# Nanobody substitutions against Nodulation protein N

The target, Nodulation protein N from the Rhizobium/Agrobacterium group: MRSNPWSEMEGRHLGLGRWHHITQSTVETYARLTYDEQYLHVDLLRATEKFGGTIVHGFYLLSLLPDAVFELTKPLQETHTYMFYGHDEVRVHFPVLTGSHVRYDLTVVKVTLLKPHMYRLDVDAKLEVQGRDRHAVTCRYLSVVSRN

The starting nanobody binder, numbered sequentially along its chain: EVQLVESGGGVVQPGGSLRLSCAASGFTIDNQPMYWYRQAAGIERELIAYIRNPDSILYVDSVKGRFTISRDNSENTMYLQMNSLRAEDTGLYYCARRPNPNDDIEEFLSAPKHWGQGTLVTVSS

This is the structural model for those sequences.
Amino acid sequence: MRSNPWSEMEGRHLGLGRWHHITQSTVETYARLTYDEQYLHVDLLRATEKFGGTIVHGFYLLSLLPDAVFELTKPLQETHTYMFYGHDEVRVHFPVLTGSHVRYDLTVVKVTLLKPHMYRLDVDAKLEVQGRDRHAVTCRYLSVVSRN
Amino acid sequence: EVQLVESGGGVVQPGGSLRLSCAASGFTIDNQPMYWYRQAAGIERELIAYIRNPDSILYVDSVKGRFTISRDNSENTMYLQMNSLRAEDTGLYYCARRPNPNDDIEEFLSAPKHWGQGTLVTVSS
């Protein structure tokens, strides 16, 4: 019986995803797409005066998780379909200003066999902001991975 | 104790120049959100320029092209170079900083700015 490469990941620190540079342009695009155009994200003058810059949406930061998971689970990513299942224990610890560079640090904490060739992948995720000592976002990221 | 002390104000003719200084103590200005405001008589303070780090500078339209914000980290001092001054530039000029947010969203949202006492600029013919 050959070993299951997903089960072998249980408990494994996958590593660090790529850096993402979050620009005002990408924040404005996200704001329009999601209908969250509150001034703190899109009004450069007002948000800069009040906060020292515009603020990246918390959900935008969460939306970067699939990229990190895909990068850090190659080559399995190329032969599997990933479906978002959920987030547990999401916390935004401090606001992230536009212009920041961010990346996820991922650890697989549990792999659950659901059906043949279908698994639930539970990943602890911590968002690093370049130049800050603390993680801006922590959560448990849950996906179902299924062989193509 | 955080302190901000402005200097360099004075009386100047239209078209003239002044350089304002904001000396900071109690924190280092490197990568801090720092602001210049001005207040004309009977009007609320208005933001005119901002700097956070080498790549984050903002000017309001009324001063863009005429004013230049800068800082010298070794002197812990922010500057405002004001050229082509106009009568409407007359007012009390303040520097301000916004403290870096702690790891508490409530404090981030409610953090007050720290203000200097202001330096008077009078542009008159």

All structures and effects on binding described here were computed, not measured.

## 1. N100P

The thing to know about N100P is that it left predicted binding about the same. Neither asparagine nor proline made a lasting target contact from this CDR3 position, which may explain the tolerance. The starting design remained the current lead.

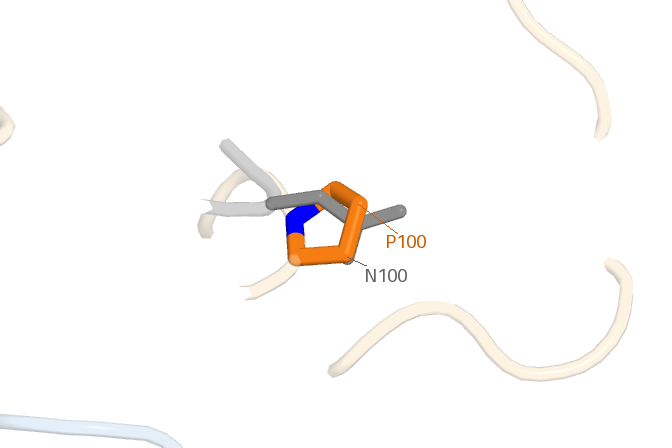
N100P, with the old side chain gray and the new one orange; target residues, blue in close-ups, are too distant to appear here. These views use one predicted model apiece and draw its polar contacts as dashes; a bond that most other predictions lack is treated as absent in the text.

## 2. R52N + L58I + R98K + F108Y

For R52N + L58I + R98K + F108Y, the computed verdict was strongly detrimental. In the current lead, R52 lay against target L97, L58 against target L44, R98 against target K50 and F51, and F108 against target F51, I55 and P95. The variant could not be placed reliably on the target, and no single substitution could be blamed.

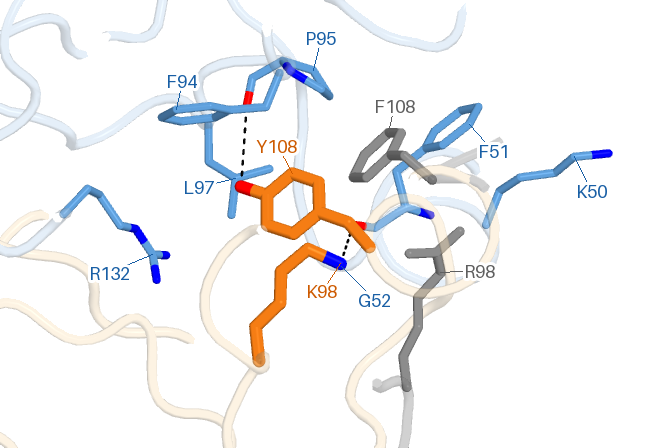
F108Y and R98K, with target K50, F51, G52, F94, P95, L97 and R132.

## 3. L58F + R98E + N102W + L109H

After L58F + R98E + N102W + L109H, modelled binding moved sharply downward. Binder R98 had hydrogen-bonded to the backbone of target K50, the leucines had touched target L44 and F51, and N102 had grazed target F94. Reversing a charge or putting histidine beside F51 may have been costly, but no dependable complex emerged to show it.

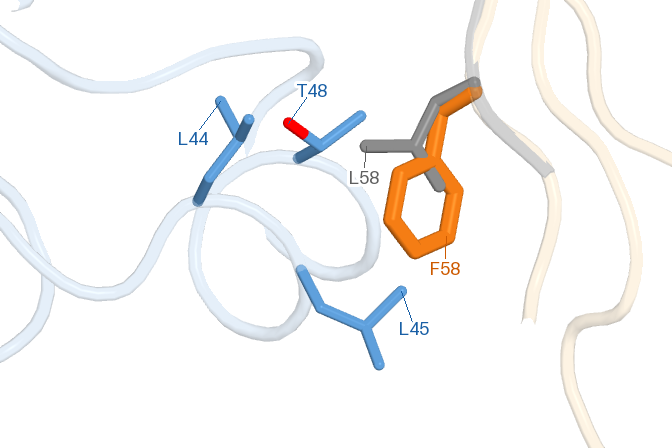
L58F, overlaid on the current lead's pose, with target L44, L45 and T48.

## 4. Y35N + L109F

Swapped into the current lead, Y35N + L109F severely impaired predicted binding. Y35 in CDR1 had hydrogen-bonded to the target backbone at T48, E49 and G52, while L109 in CDR3 had rested on target F51. Asparagine may have been too short, or phenylalanine too bulky, but the variant's placement was too uncertain to tell.

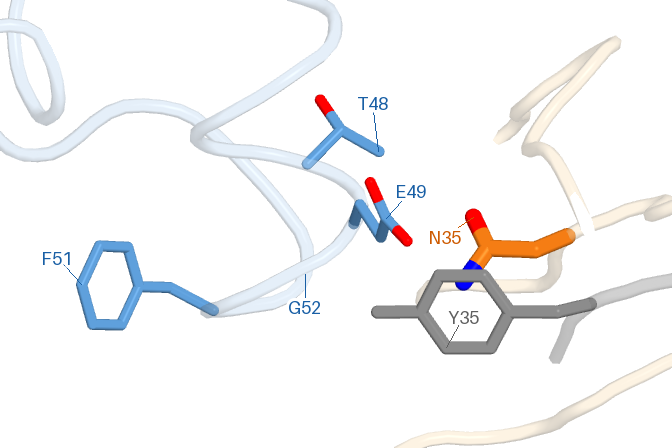
Y35N, with target T48, E49, F51 and G52.

## 5. R52T + N102G + I105W + K113L

Taken together, R52T + N102G + I105W + K113L appeared to disfavor binding strongly in the prediction. Binder R52 and I105 had touched target L97 and P95, N102 had brushed target F94, and K113 had hydrogen-bonded to the backbone of target E49. A leucine side chain cannot make that bond, but without a credible complex the cause stayed open.

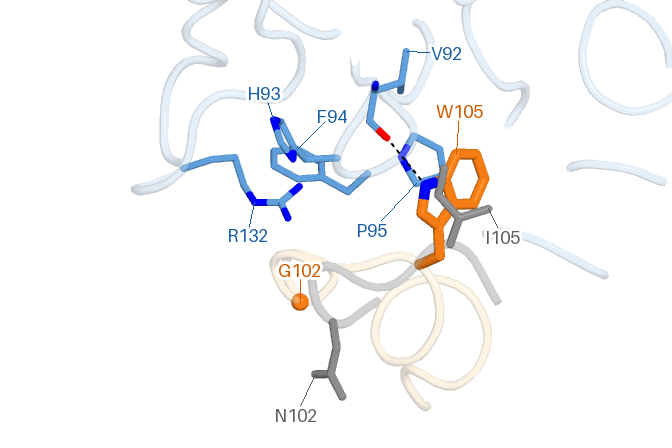
I105W and N102G, with target V92, H93, F94, P95 and R132.

## 6. P33T + R52K + L58Y + F108N

The main point about P33T + R52K + L58Y + F108N is that it greatly weakened the predicted interaction. The first three binder positions had contacted target G52, L97 and L44, respectively, and F108 had covered target F51, I55 and P95. Polar asparagine would be expected to suit that hydrophobic patch poorly, though its effect was not isolated and the new contacts could not be established.

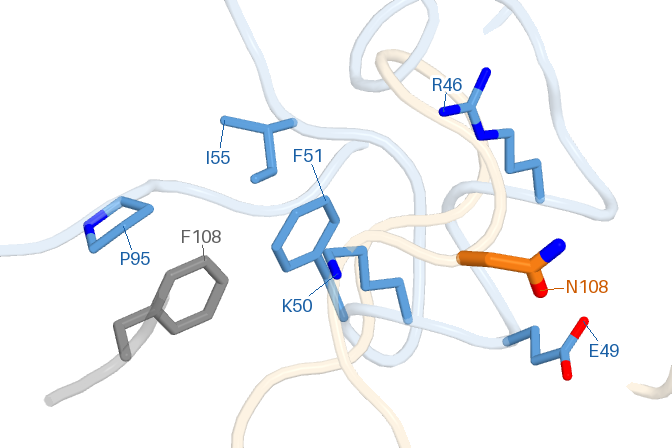
F108N, overlaid on the current lead's pose, with target R46, E49, K50, F51, I55 and P95.

## 7. L58K + R98D + D103Q + I105M

The predicted verdict on L58K + R98D + D103Q + I105M was heavily detrimental. Binder D103 had formed salt bridges with target R132 and R134, which neutral glutamine cannot do. The variant also placed a charge near target L44, reversed one near target K50 and reshaped the side chain on target P95. Any of these could have contributed, and no trustworthy binding geometry emerged.

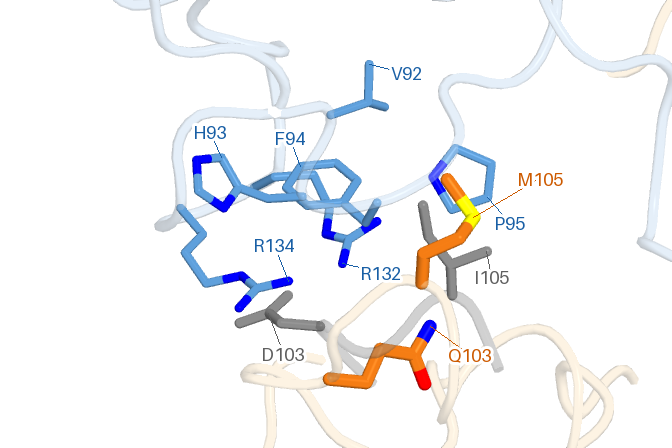
D103Q and I105M, with target V92, H93, F94, P95, R132 and R134.

## 8. D55G

After D55G, modelled binding moved neither clearly up nor down. This CDR2 position had no persistent target contact before or after. Elsewhere, binder Y37 stopped packing against target E49, at no evident cost. The starting design was still the current lead.

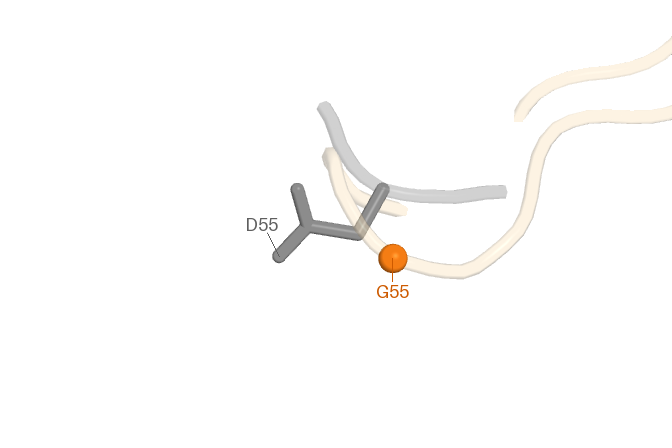
D55G, with no target residue near enough to be drawn.

## 9. R98K + I105W

Introduced into the current lead, R98K + I105W did not appreciably alter predicted binding. Binder K98 kept the hydrogen bond to the backbone of target K50 but lost arginine's packing against target K50 and F51. Binder W105 retained the contact with target P95 and also reached target V92, packing against it and hydrogen-bonding to its backbone. A gain may have offset a loss, or both may have mattered little. The pair was not kept.

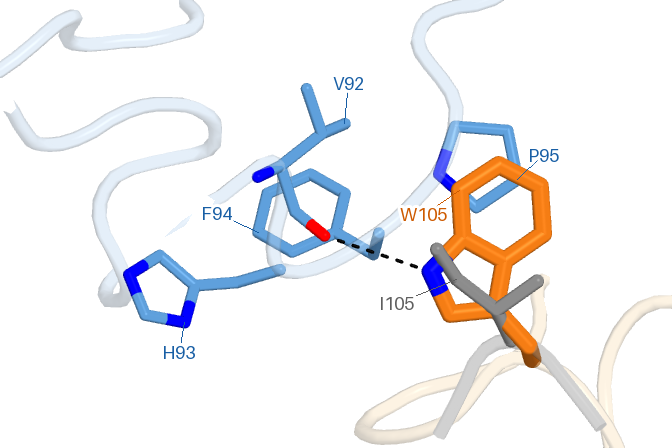
I105W, with target V92, H93, F94 and P95.

## 10. F108W

Taken on its own, F108W appeared to disfavor binding in the prediction. Tryptophan met the same target residues as phenylalanine, F51, I55 and P95, so the contacts did not explain the decline. The larger ring may have fitted this patch less well.

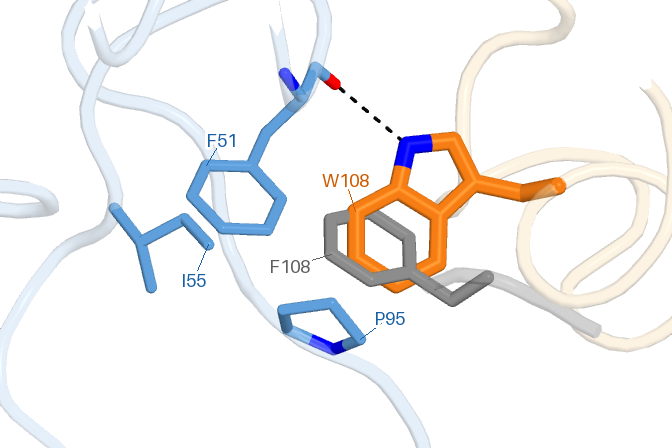
F108W, with the old binder overlaid on the new pose, beside target F51, I55 and P95.

## 11. L109F

The thing to know about L109F is that it greatly weakened the modelled interaction. Leucine had sat against target F51, whereas with phenylalanine the binder had no well-defined position, perhaps because the rigid ring crowded the site. This substitution was enough to account for the outcome of variant 4, leaving the effect of Y35N unknown.

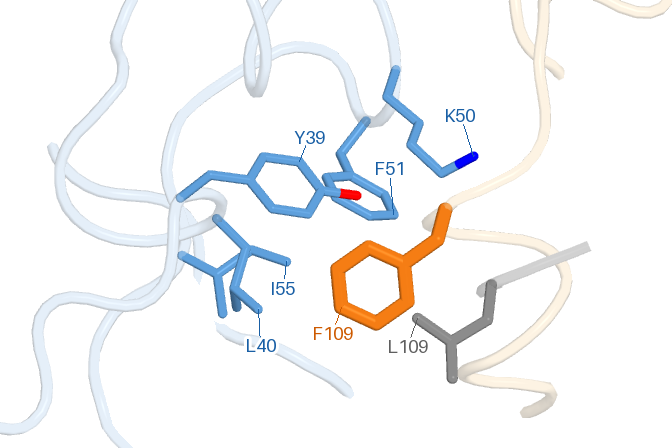
L109F, overlaid on the current lead's pose, with target Y39, L40, K50, F51 and I55.

## 12. R52F

For R52F, the computed verdict was strongly detrimental. This CDR2 arginine had leaned on target L97, yet a hydrophobic replacement yielded no reliable complex. The position may have needed arginine's flexibility, charge or hydrogen-bonding ability, despite its nonpolar neighbor.

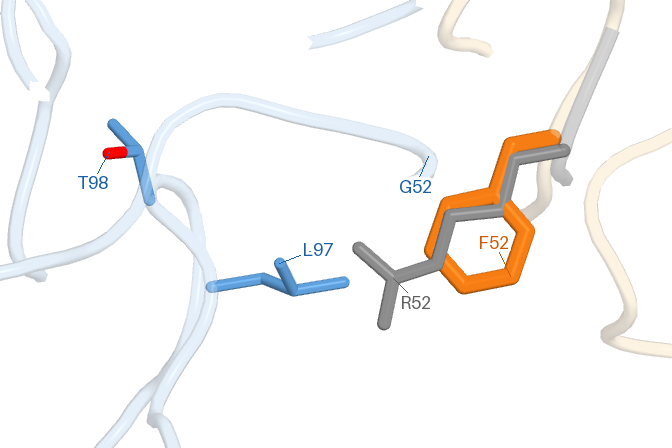
R52F, overlaid on the current lead's pose, with target G52, L97 and T98.

## 13. D55G + L58G

After D55G + L58G, predicted binding moved upward, and this variant became the current lead. Binder L58's contact with target L44 disappeared, and neither glycine engaged the target steadily. Instead, binder Y50 gained packing against target L45, while binder R52 gained packing against target G53 and a hydrogen bond to the backbone of target G52. Binder Y35 and Y50 lost their own bonds to G52.

Since D55G alone had been neutral, the gain pointed to L58G, by itself or together with G55. Removing the side chain may have let CDR2 settle differently against the target.

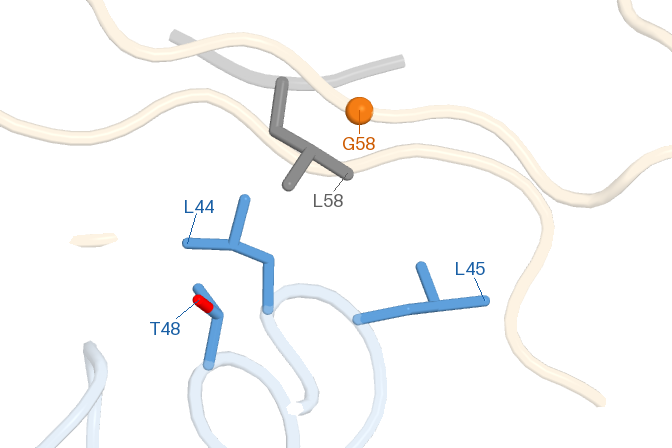
L58G, with target L44, L45 and T48.

## 14. F108D + L109V

Swapped into the current lead, F108D + L109V severely impaired modelled binding. Binder F108 had covered target F51, I55, P95 and L97, with binder L109 also against F51. No convincing arrangement was found for the variant. Burying a carboxylate in that nonpolar patch was a plausible cause, although the shorter valine could also have contributed.

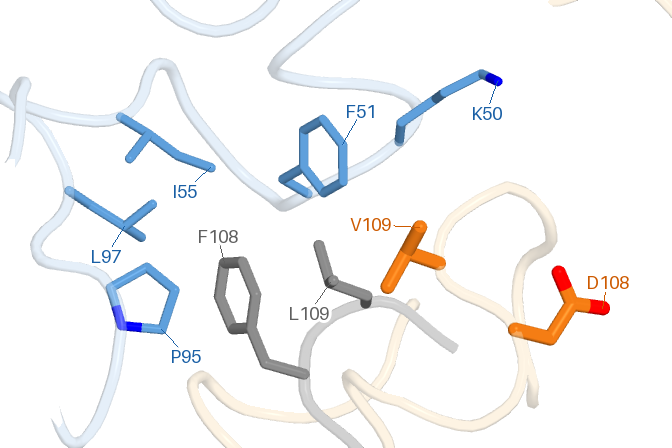
F108D and L109V, overlaid on the current lead's pose, with target K50, F51, I55, P95 and L97.

## 15. P33V

Taken on its own, P33V appeared to favor binding in the prediction, and it joined the current lead. Valine in CDR1 touched target G52, as proline had. Elsewhere, the backbone of binder D103 gained a hydrogen bond to target R134, and binder R52 lost its packing against target G53. The local contact did not explain the gain, though releasing proline's backbone constraint may have allowed a wider adjustment.

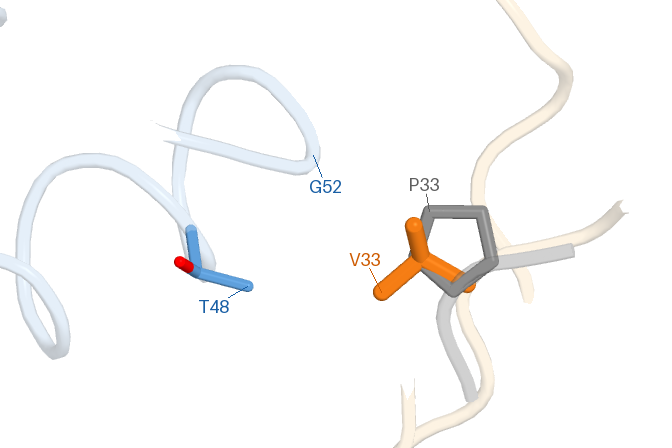
P33V, with target T48 and G52.

## 16. Q32S + N102G + I105W + A111N

The main point about Q32S + N102G + I105W + A111N is that it strengthened the predicted interaction, and all four substitutions were carried forward. Where binder I105 had touched only target P95, W105 lay along target V92, H93, F94 and P95 and hydrogen-bonded to the V92 backbone. Binder N102 had only grazed target R132, whereas G102 bonded to it through its own backbone. Binder positions 32 and 111 made no regular contact before or after.

Binder R98 exchanged a hydrogen bond to the target backbone at F51 for one at E49, binder D103 gained one to the backbone of target R134, and binder L109 lost contact with target F51. The broad tryptophan ring and the flexible glycine offered plausible explanations, but neither was isolated. Both had also appeared in variant 5, so the surrounding sequence evidently mattered.

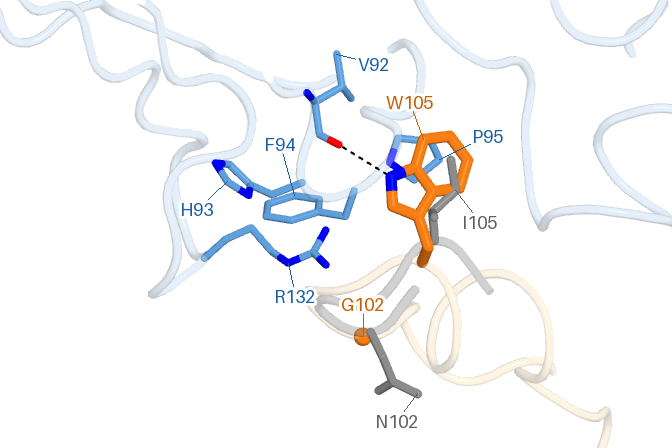
I105W and N102G, with target V92, H93, F94, P95 and R132.

## 17. V33Y + W105L

The predicted verdict on V33Y + W105L was strongly detrimental, and the current lead was retained. Binder V33 had sat against target G52, and W105 had spanned target V92 to P95. Tyrosine may have crowded the first site, while leucine lacked tryptophan's broad surface and side-chain hydrogen bond. The variant's placement was uncertain, and the two effects could not be separated.

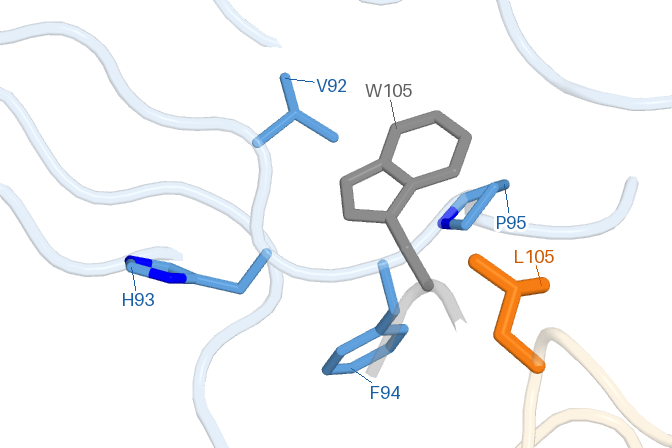
W105L, overlaid on the current lead's pose, with target V92, H93, F94 and P95.

## The best design and what the predictions favor

Variant 16 was the best overall, with predicted binding far better than at the start. It carried Q32S + P33V + D55G + L58G + N102G + I105W + A111N.

Its sequence: EVQLVESGGGVVQPGGSLRLSCAASGFTIDNSVMYWYRQAAGIERELIAYIRNPGSIGYVDSVKGRFTISRDNSENTMYLQMNSLRAEDTGLYYCARRPNPGDDWEEFLSNPKHWGQGTLVTVSS

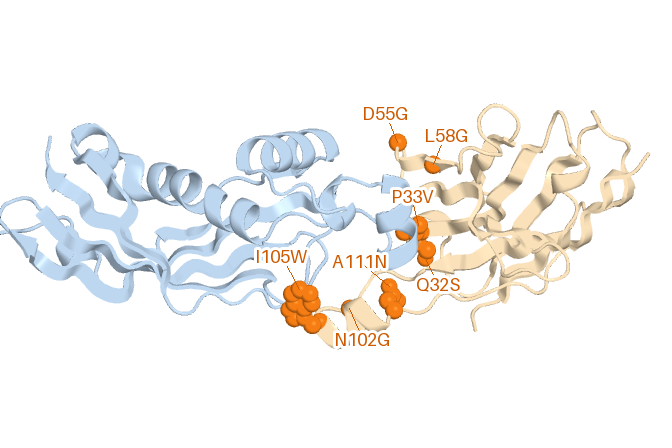
The final complex, with the target pale blue, the binder pale orange and the side chains that differ from the start as orange spheres.

The predictions favor a CDR3 that pairs hydrophobic packing with complementary charge. That means phenylalanine at binder position 108 against target F51, I55, P95 and L97, and aspartate at 103 beside target R132 and R134. In the final sequence context, they also favor tryptophan at 105 along target V92 to P95, and glycine at 102, whose backbone bonded to target R132.

Around target L45 to G52, the favored binder keeps Y35, Y37, L47 and Y50 for packing, with Y37 hydrogen-bonding to target E49. Its long, basic R52, R98 and K113 offer hydrogen bonds to the target backbone. A compact valine suits binder position 33, opposite target G52, and glycine suits position 58, at least alongside G55.

The clearest things to avoid, each predicted to weaken binding on its own, are phenylalanine at binder position 52 or 109 and tryptophan at 108. Acidic residues at 98, polar residues at 108, loss of the charge at 103 and a bulky ring at 33 also look unfavorable, but were seen only in combination with other substitutions.